The target was 3-hydroxyacyl-[acyl-carrier-protein] dehydratase from bacteria: MAAKFDPIYKIGAYEIQQYQQNRYPLLFLDVVEEVIPGEYVRAKKNFTYDEWFFPAHFADEPNVPGFIQMEILAQTFIMTFLSMPEHKGKKTAFLNVDNLRFRRKLEPGDTLIIEARLKSFRRGVAQGHVEATVDGEFALSADLKIGLPDIMREFVPGEK

The starting design was a 71-residue minibinder: SDEDEEAFEQIRSEMIAFAKQFIKQAKKRGNKEAVKEFKKLKKQVKKIPKGDYKEMQRLVVAMLAVYAKSR

The predicted pose of the binder on its target:
């Protein structure tokens, strides 16, 4: 696939907020290492011992809850289309997940590398695949469907 | 598939467990409003239709927002 936009490298944690509306403490990504707008994102999340969810999940066996992992995948995926200049900073709506798979626990000290690929973006609906690894070992994946509500409204039957 | 259902129910269970923990912490701090909010969210999580990831994600965000506000 030929890229329509030049790649962007090393979007830092504060700068991610220019692209998406997620905010601390609910913005989990530490850095977007590479994005090819409309195609691909590679991002990183480092898990540290003092993450707020480890004491609750669990004090004697700290590991990252699946709902945090799912959110990390979503935050990475939306960068595939929010990196496009015409969509930068737009509000997104979570639509669906398919084939969500967890294959290993994520623990304090782990660095998660997340790769997202945009497969289609039509009528305000983005669909794609996201995978994540720790030290090159497969950790989790999902197929995601996320929309841009303002664009989706233009295609809803009976609304103008 | 069975794996899709397992992943969904794993997340539901985790959210219920976190809501219970947050209720306990909020009670310990005397934060009656946070107790009410987490109890309401816990009930809503239990009622999410199987496989409804749209509603599940909405409630994930809502629960995290109440947590952040109540810290």
């Amino acid at each position: 696939m030929a890229a329509k936009f030049d790649p962007i490298y090393k979007i830092g944690a504060y700068e991610i907020q220019q692209y998406q509306q997620n905010r601390y403490p609910l913005l989990f990504l530490d850095v977007v290492e590479e994005v090819i707008p409309g195609e691909y994102v590679r991002a990183k999340k480092n898990f540290t011992y003092d993450e707020w969810f480890f004491p609750a999940h669990f004090a004697d066996e700290p590991n990252v809850p699946g709902f945090i992992q799912m959110e990390i995948l979503a935050q990475t995926f939306i960068m595939t289309f929010l990196s496009m200049p015409e969509h930068k900073g737009k509000k997104t709506a979570f639509l669906n997940v398919d084939n969500l798979r967890f294959r290993r626990k994520l623990e304090p000290g782990d660095t998660l590398i997340i790769e997202a690929r945009l497969k289609s973006f039509r009528r305000g609906v983005a669909q794609g695949h996201v995978e994540a690894t720790v030290d090159g070992e497969f950790a989790l994946s999902a197929d995601l469907k996320i929309g841009l509500p303002d664009i989706m409204r233009e295609f809803v039957p009976g609304e103008k | 598939s069975d794996e899709d259902e397992e992943a969904f129910e794993q997340i539901r269970s985790e959210m219920i467990a976190f809501a219970k923990q947050f209720i306990k912490q909020a009670k310990k701090r005397g934060n009656k409003e946070a107790v009410k909010e987490f109890k309401k969210l816990k009930k809503q999580v239990k009622k999410i239709p199987k496989g409804d990831y749209k509603e599940m994600q909405r409630l994930v965000v809502a629960m995290l927002a109440v947590y952040a506000k109540s810290r």

The site on the target had a hydrophobic middle around Pro65, Gly66, Phe67 and Met70, with acidic Glu71 close by. One flank held Pro25, Leu26, Trp52, Phe53, Ala56 and His57. The other ran from Phe94 to Arg103 and included basic Arg101. The binder met this surface with helices 1 and 3.

All structures and binding outcomes here came from computation, not from experimental measurement. Each trial applied one or more swaps to the working design, the best design found up to that point, and was judged against it.

## Trial 1: Q57H

Q57H, in binder helix 3, was predicted to stabilize the complex. Gln57 had hydrogen-bonded to target Glu71 and rested against Met70 and Phe94. Histidine kept the Glu71 bond and the Phe94 contact, while binder Ile11 took up the contact with Met70. A flat, less flexible ring may have suited this mixed polar and aromatic spot better. Q57H entered the working design.

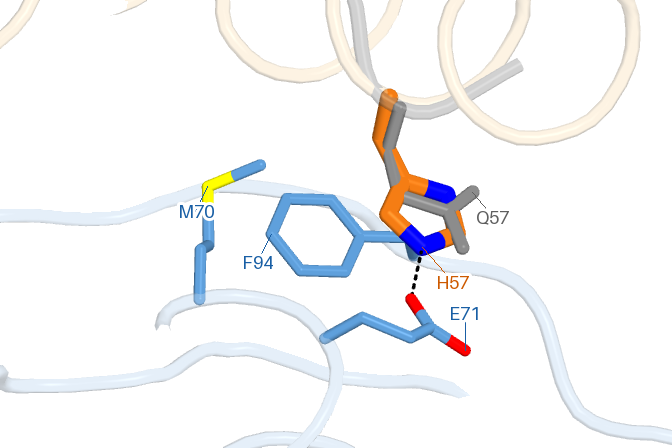
Q57H beside target Met70, Glu71 and Phe94, with the old side chain in gray, the new one in orange and the target's residues in blue. These views use one predicted model apiece and draw its polar contacts as dashes; the text follows the consensus of the predictions, so the two can differ.

## Trial 2: D4W/E14L

Predicted affinity fell sharply with D4W/E14L, both in helix 1. Binder Asp4 had formed a salt bridge with target Arg101 and a hydrogen bond to the Asn99 backbone, and binder Glu14 had bonded to the backbone of target Gly66 and Phe67. The variant could not be placed reliably, so its contacts were unknown. Losing these carboxylates was a plausible cause, though the swaps could not be judged separately.

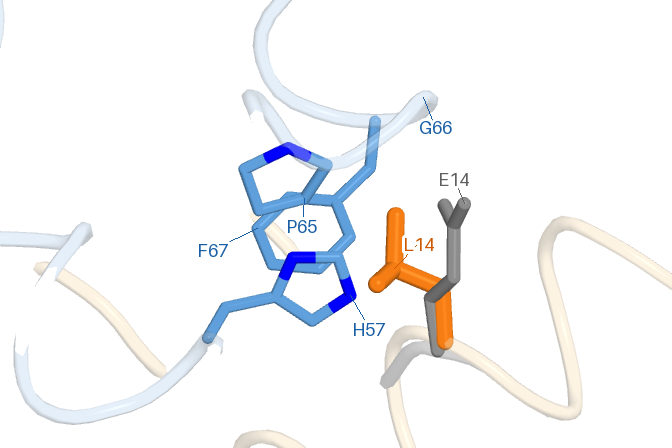
E14L with target His57, Pro65, Gly66 and Phe67, the variant laid onto the earlier design's pose.

## Trial 3: H57R/Y67W

The helix 3 pair H57R/Y67W was predicted to destabilize the complex. Arginine turned the hydrogen bond with target Glu71 into a salt bridge, and tryptophan reached target Pro25 as well as Trp52. Binder Ile11, however, lost touch with target Met70. The contacts looked mostly favorable and did not readily explain the decline.

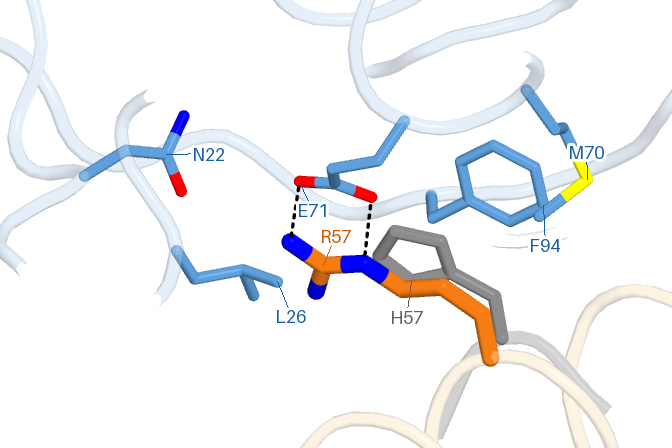
H57R among target Leu26, Met70, Glu71 and Phe94.

## Trial 4: Y53F/H57R

Y53F/H57R lowered predicted affinity. Without its hydroxyl, the ring at binder position 53 in helix 3 still met target Val97 and Leu100 but left Met70. Binder Arg57 lay against target Met70 and Phe94 and again paired with Glu71. Arginine had now appeared in two weaker predictions, perhaps because burying its charge cost more than the salt bridge returned.

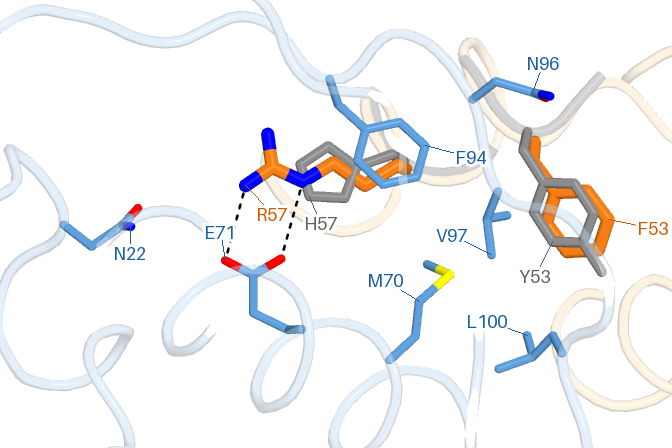
Y53F/H57R with target Met70, Glu71, Phe94, Val97 and Leu100.

## Trial 5: E14I

E14I alone was predicted to destabilize the complex severely. Isoleucine touched target His57 and Phe67 but could not reproduce glutamate's hydrogen bonds to the Gly66 and Phe67 backbone. Binder Gln10 also left target Phe102, and binder Ile11 left Met70. Backbone NH groups at the start of a helix often welcome a carboxylate, which probably explained why a hydrophobic side chain was a poor substitute.

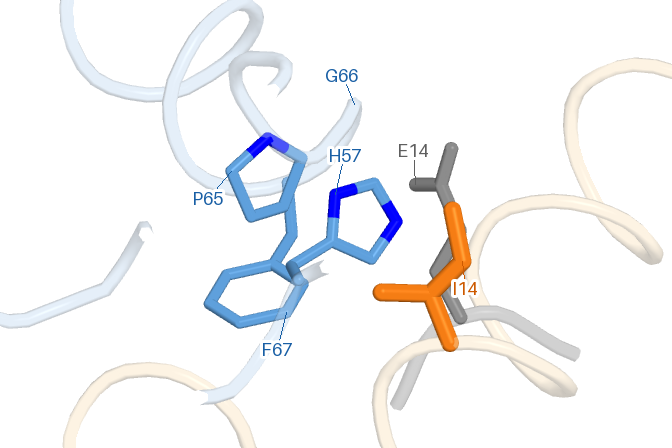
E14I next to target His57, Pro65, Gly66 and Phe67.

## Trial 6: K54Y/R71F

With K54Y/R71F, predicted affinity stayed about level, and the swaps were not kept. Binder position 54, in helix 3, only grazed target Phe94 and Leu95 as either lysine or tyrosine. The binder's last residue had no consistent partner before or after. Aromatic rings apparently added little at these margins.

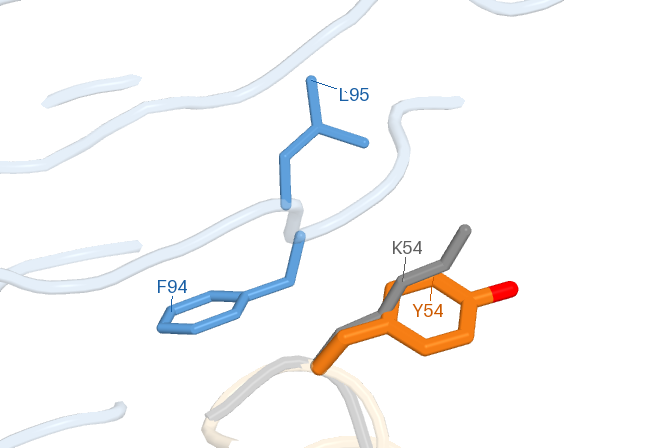
K54Y near target Phe94 and Leu95.

## Trial 7: M15V/L64I

Predicted affinity rose with M15V/L64I. In helix 1, valine preserved methionine's contact with target Phe67. In helix 3, isoleucine held on to target Leu26 and Trp52 and added Pro25. Elsewhere, binder Lys54 settled against target Leu95, binder Val61 met Leu26, and binder Arg71 hydrogen-bonded to Tyr24. The beta-branched side chains may have let the helices seat more closely, although neither swap could be credited alone. Both were carried forward.

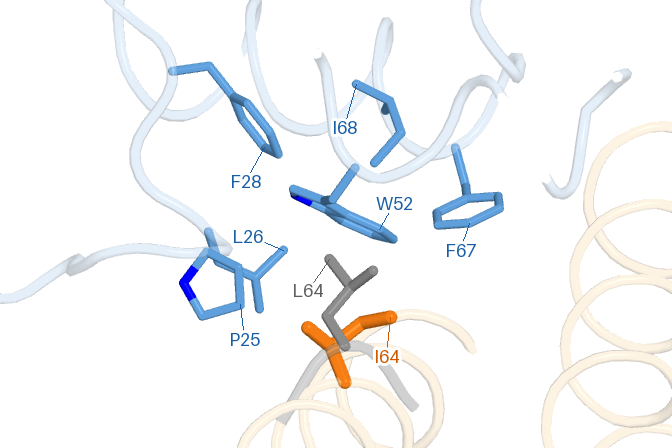
L64I among target Pro25, Leu26, Trp52 and Phe67.

## Trial 8: I11F/H57Q

I11F/H57Q brought a steep fall in predicted affinity. Binder Ile11, in helix 1, had sat against target Gly66, Phe67 and Met70, and phenylalanine extended this to Leu100 and Phe102. Glutamine kept histidine's partners, target Glu71 and Phe94.

Around them, binder Glu3 lost its salt bridge to target Arg103, binder Gln10 and Tyr53 left Phe102 and Met70 respectively, and binder Asp4 approached the like-charged target Asp98. The large ring may have displaced its neighbors, adding to the likely cost of undoing Q57H.

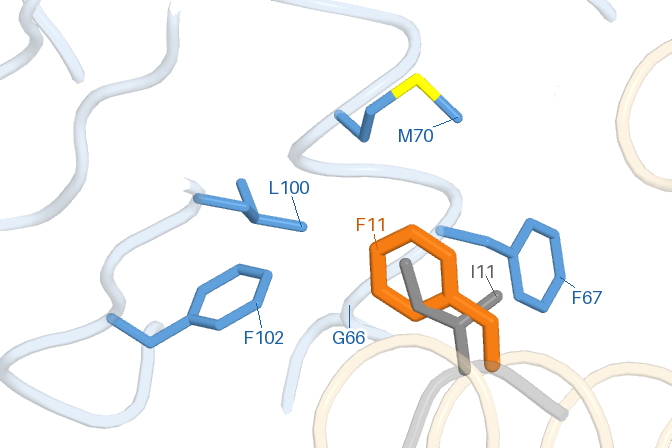
I11F with target Gly66, Phe67, Met70, Leu100 and Phe102.

## Trial 9: Q10K/I11F

The swaps Q10K/I11F were predicted to destabilize the complex. Binder Phe11 again reached target Leu100 and Phe102, while lysine gave up glutamine's contact with Phe102 and merely brushed Gly66. Phenylalanine was never tested alone, but both results suggested that its wider reach did not amount to a better fit.

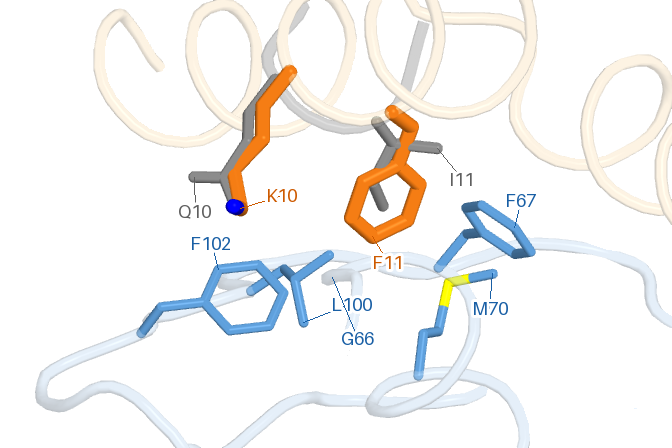
Q10K/I11F beside target Gly66, Phe67, Leu100 and Phe102.

## Trial 10: E5D

E5D left predicted affinity essentially unchanged. Neither acid at this helix 1 position made lasting contact with the target, so shortening the side chain while keeping its charge presumably disturbed little. The working design retained Glu5.

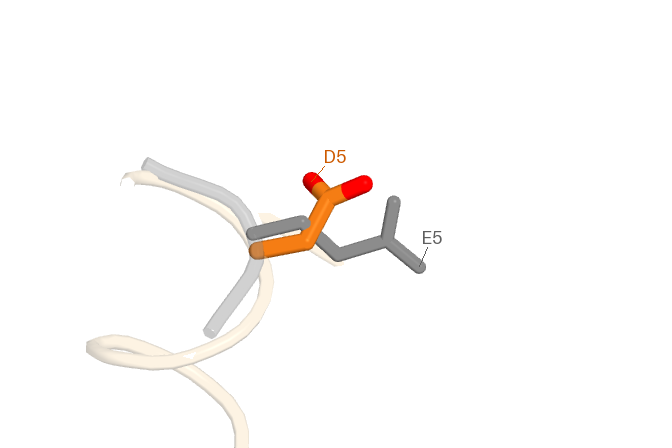
E5D, with no target residue close enough to be drawn.

## Trial 11: E14T

Predicted affinity fell a long way with E14T. Threonine touched only target His57, and the bonds to the Gly66 and Phe67 backbone disappeared. Binder Ile11 also traded those residues for target Phe102. Together with E14I, this suggested that the position needed glutamate's reach and carboxylate, which neither a hydrophobic nor a short polar side chain supplied.

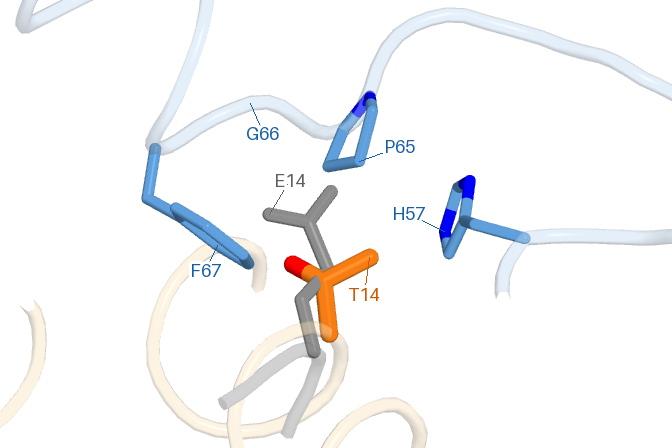
E14T alongside target His57, Pro65, Gly66 and Phe67.

## Trial 12: E3F/R71K

E3F/R71K was predicted to make the complex less stable. Binder Glu3, early in helix 1, had formed salt bridges with target Arg101 and Arg103, whereas phenylalanine found no regular partner. Binder Asp4 lost its bridge to Arg101 too, and binder Ile11 and Phe18 left target Met70 and Trp52 respectively. Lysine no longer rested against target Tyr24 but kept the hydrogen bond to it, so the broken charge pairs seemed the likelier cause.

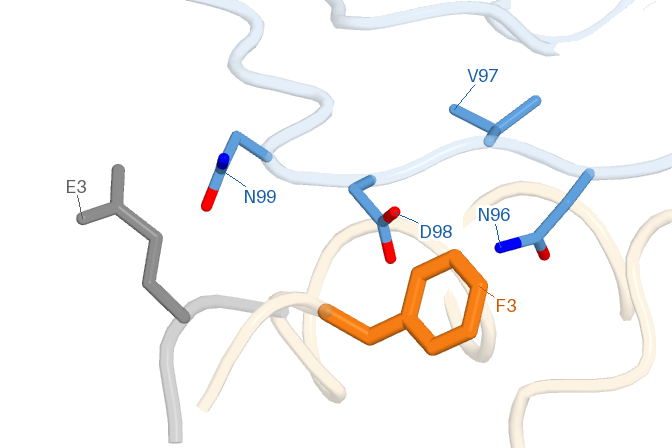
E3F with target Asn96, Val97, Asp98 and Asn99, the old binder laid onto the new pose.

## Trial 13: V60I/A68G

V60I/A68G, both in helix 3, raised predicted affinity. Isoleucine lay against target Phe67 as valine had, and its extra carbon may have filled that space more fully. Glycine kept only a trace of alanine's contact with target Pro25, and binder Arg71 lost its hydrogen bond to target Tyr24. The contacts alone did not account for the gain. Both swaps joined the working design.

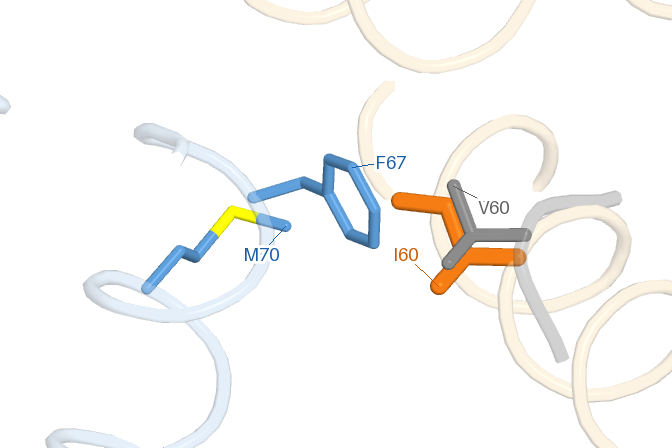
V60I next to target Phe67 and Met70.

## Trial 14: Q10Y/I64W

Q10Y/I64W was predicted to destabilize the complex greatly. Tyrosine maintained glutamine's contact with target Phe102. Tryptophan kept target Leu26 and Trp52 but exchanged Pro25 for Phe67. Meanwhile, binder Phe18 and Tyr67 both parted from Trp52, and binder Val61 from Leu26. The bulky indole probably crowded a patch that several side chains had shared.

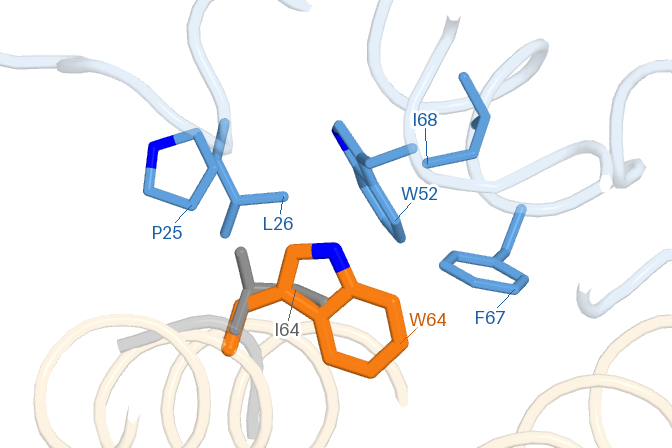
I64W among target Pro25, Leu26, Trp52 and Phe67.

## Trial 15: Y53F/H57R

When Y53F/H57R was applied to the updated working design, predicted affinity fell again. This time the phenylalanine kept all of tyrosine's partners, target Met70, Val97 and Leu100, so a lost Met70 contact could not explain both results. Binder Arg57 formed its salt bridge with target Glu71, and binder Asp4 bonded to the target Leu100 backbone but came near acidic Asp98. Arginine remained a suspect, though the missing hydroxyl could also have mattered.

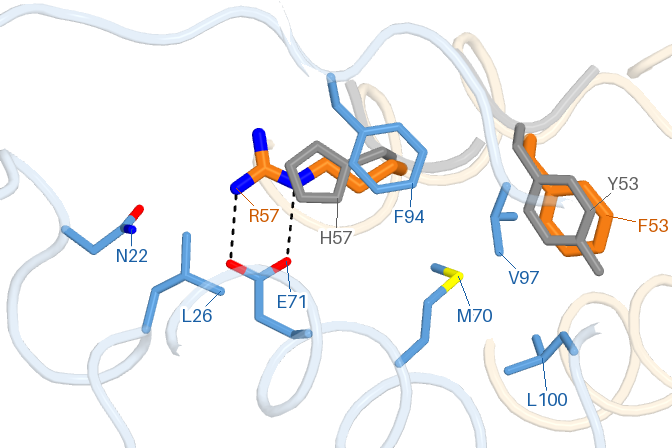
Y53F/H57R beside target Met70, Glu71, Phe94, Val97 and Leu100.

## Trial 16: I11T/F18W

A large fall in predicted affinity followed I11T/F18W, both in helix 1. Threonine, smaller and more polar than isoleucine, only skimmed target Phe67 and Leu100. Binder Phe18 had nestled among target Trp52, Phe53, Ala56, His57, Pro65 and Phe67, but tryptophan retained just Trp52 and Phe67. Binder Glu14 also lost its bond to the Phe67 backbone, and binder Gln10 left Phe102. One side chain may have been too small for its place and the other too large.

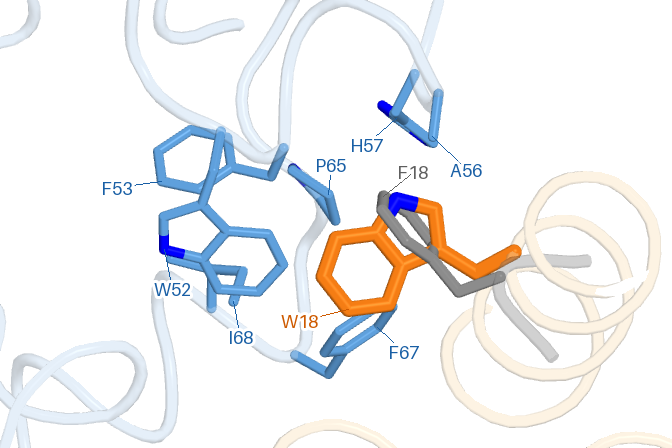
F18W with target Trp52, Phe53, Ala56, His57, Pro65 and Phe67.

## Trial 17: K54D/H57W

K54D/H57W was predicted to destabilize the complex. Aspartate touched target Phe94 where lysine had touched Leu95. Tryptophan pressed against target Leu26, Glu71 and Phe94 but lacked histidine's hydrogen bond to Glu71, and binder Tyr67 left target Trp52. Covering a carboxylate without bonding to it may have been costly, although the aspartate's share was unknown.

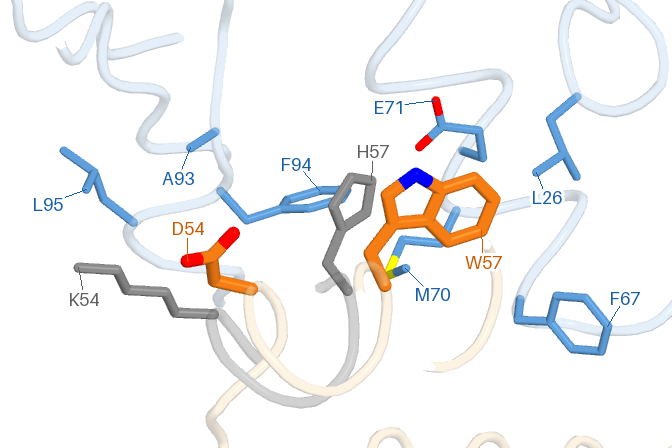
K54D/H57W near target Leu26, Glu71, Phe94 and Leu95.

## The resulting design

The best design overall came from trial 13: SDEDEEAFEQIRSEVIAFAKQFIKQAKKRGNKEAVKEFKKLKKQVKKIPKGDYKEMHRLIVAMIAVYGKSR

It carried M15V/Q57H/V60I/L64I/A68G, and its predicted affinity was far above that of the start.

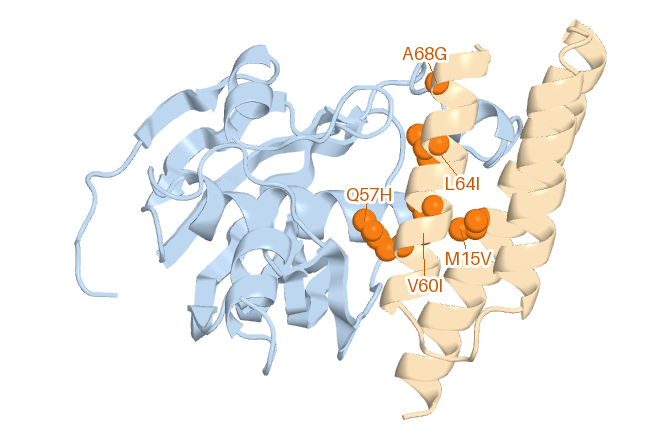
The whole final complex, with the target in pale blue, the binder in pale orange and the side chains that differ from the start as orange spheres.

On binder helix 1, the predictions favored glutamate at position 14, bonding to the backbone of target Gly66 and Phe67, and acids at positions 3 and 4, near target Arg101 and Arg103. They also favored hydrophobic side chains of matching size: isoleucine at 11 and valine at 15 against target Phe67, and phenylalanine at 18 in the pocket by Trp52.

On helix 3, they favored histidine at 57 as the partner of target Glu71, tyrosine at 53 against Met70, Val97 and Leu100, and isoleucines at 60 and 64 over Phe67 and the Pro25, Leu26 and Trp52 patch. Many of these preferences rested on paired swaps, so those at 14 and 57 were the most directly supported.

The predictions argued against removing the interface acids, putting arginine at 57, or fitting larger aromatic rings at 11, 18, 57 or 64. They favored modest changes of shape that left the polar anchors in place.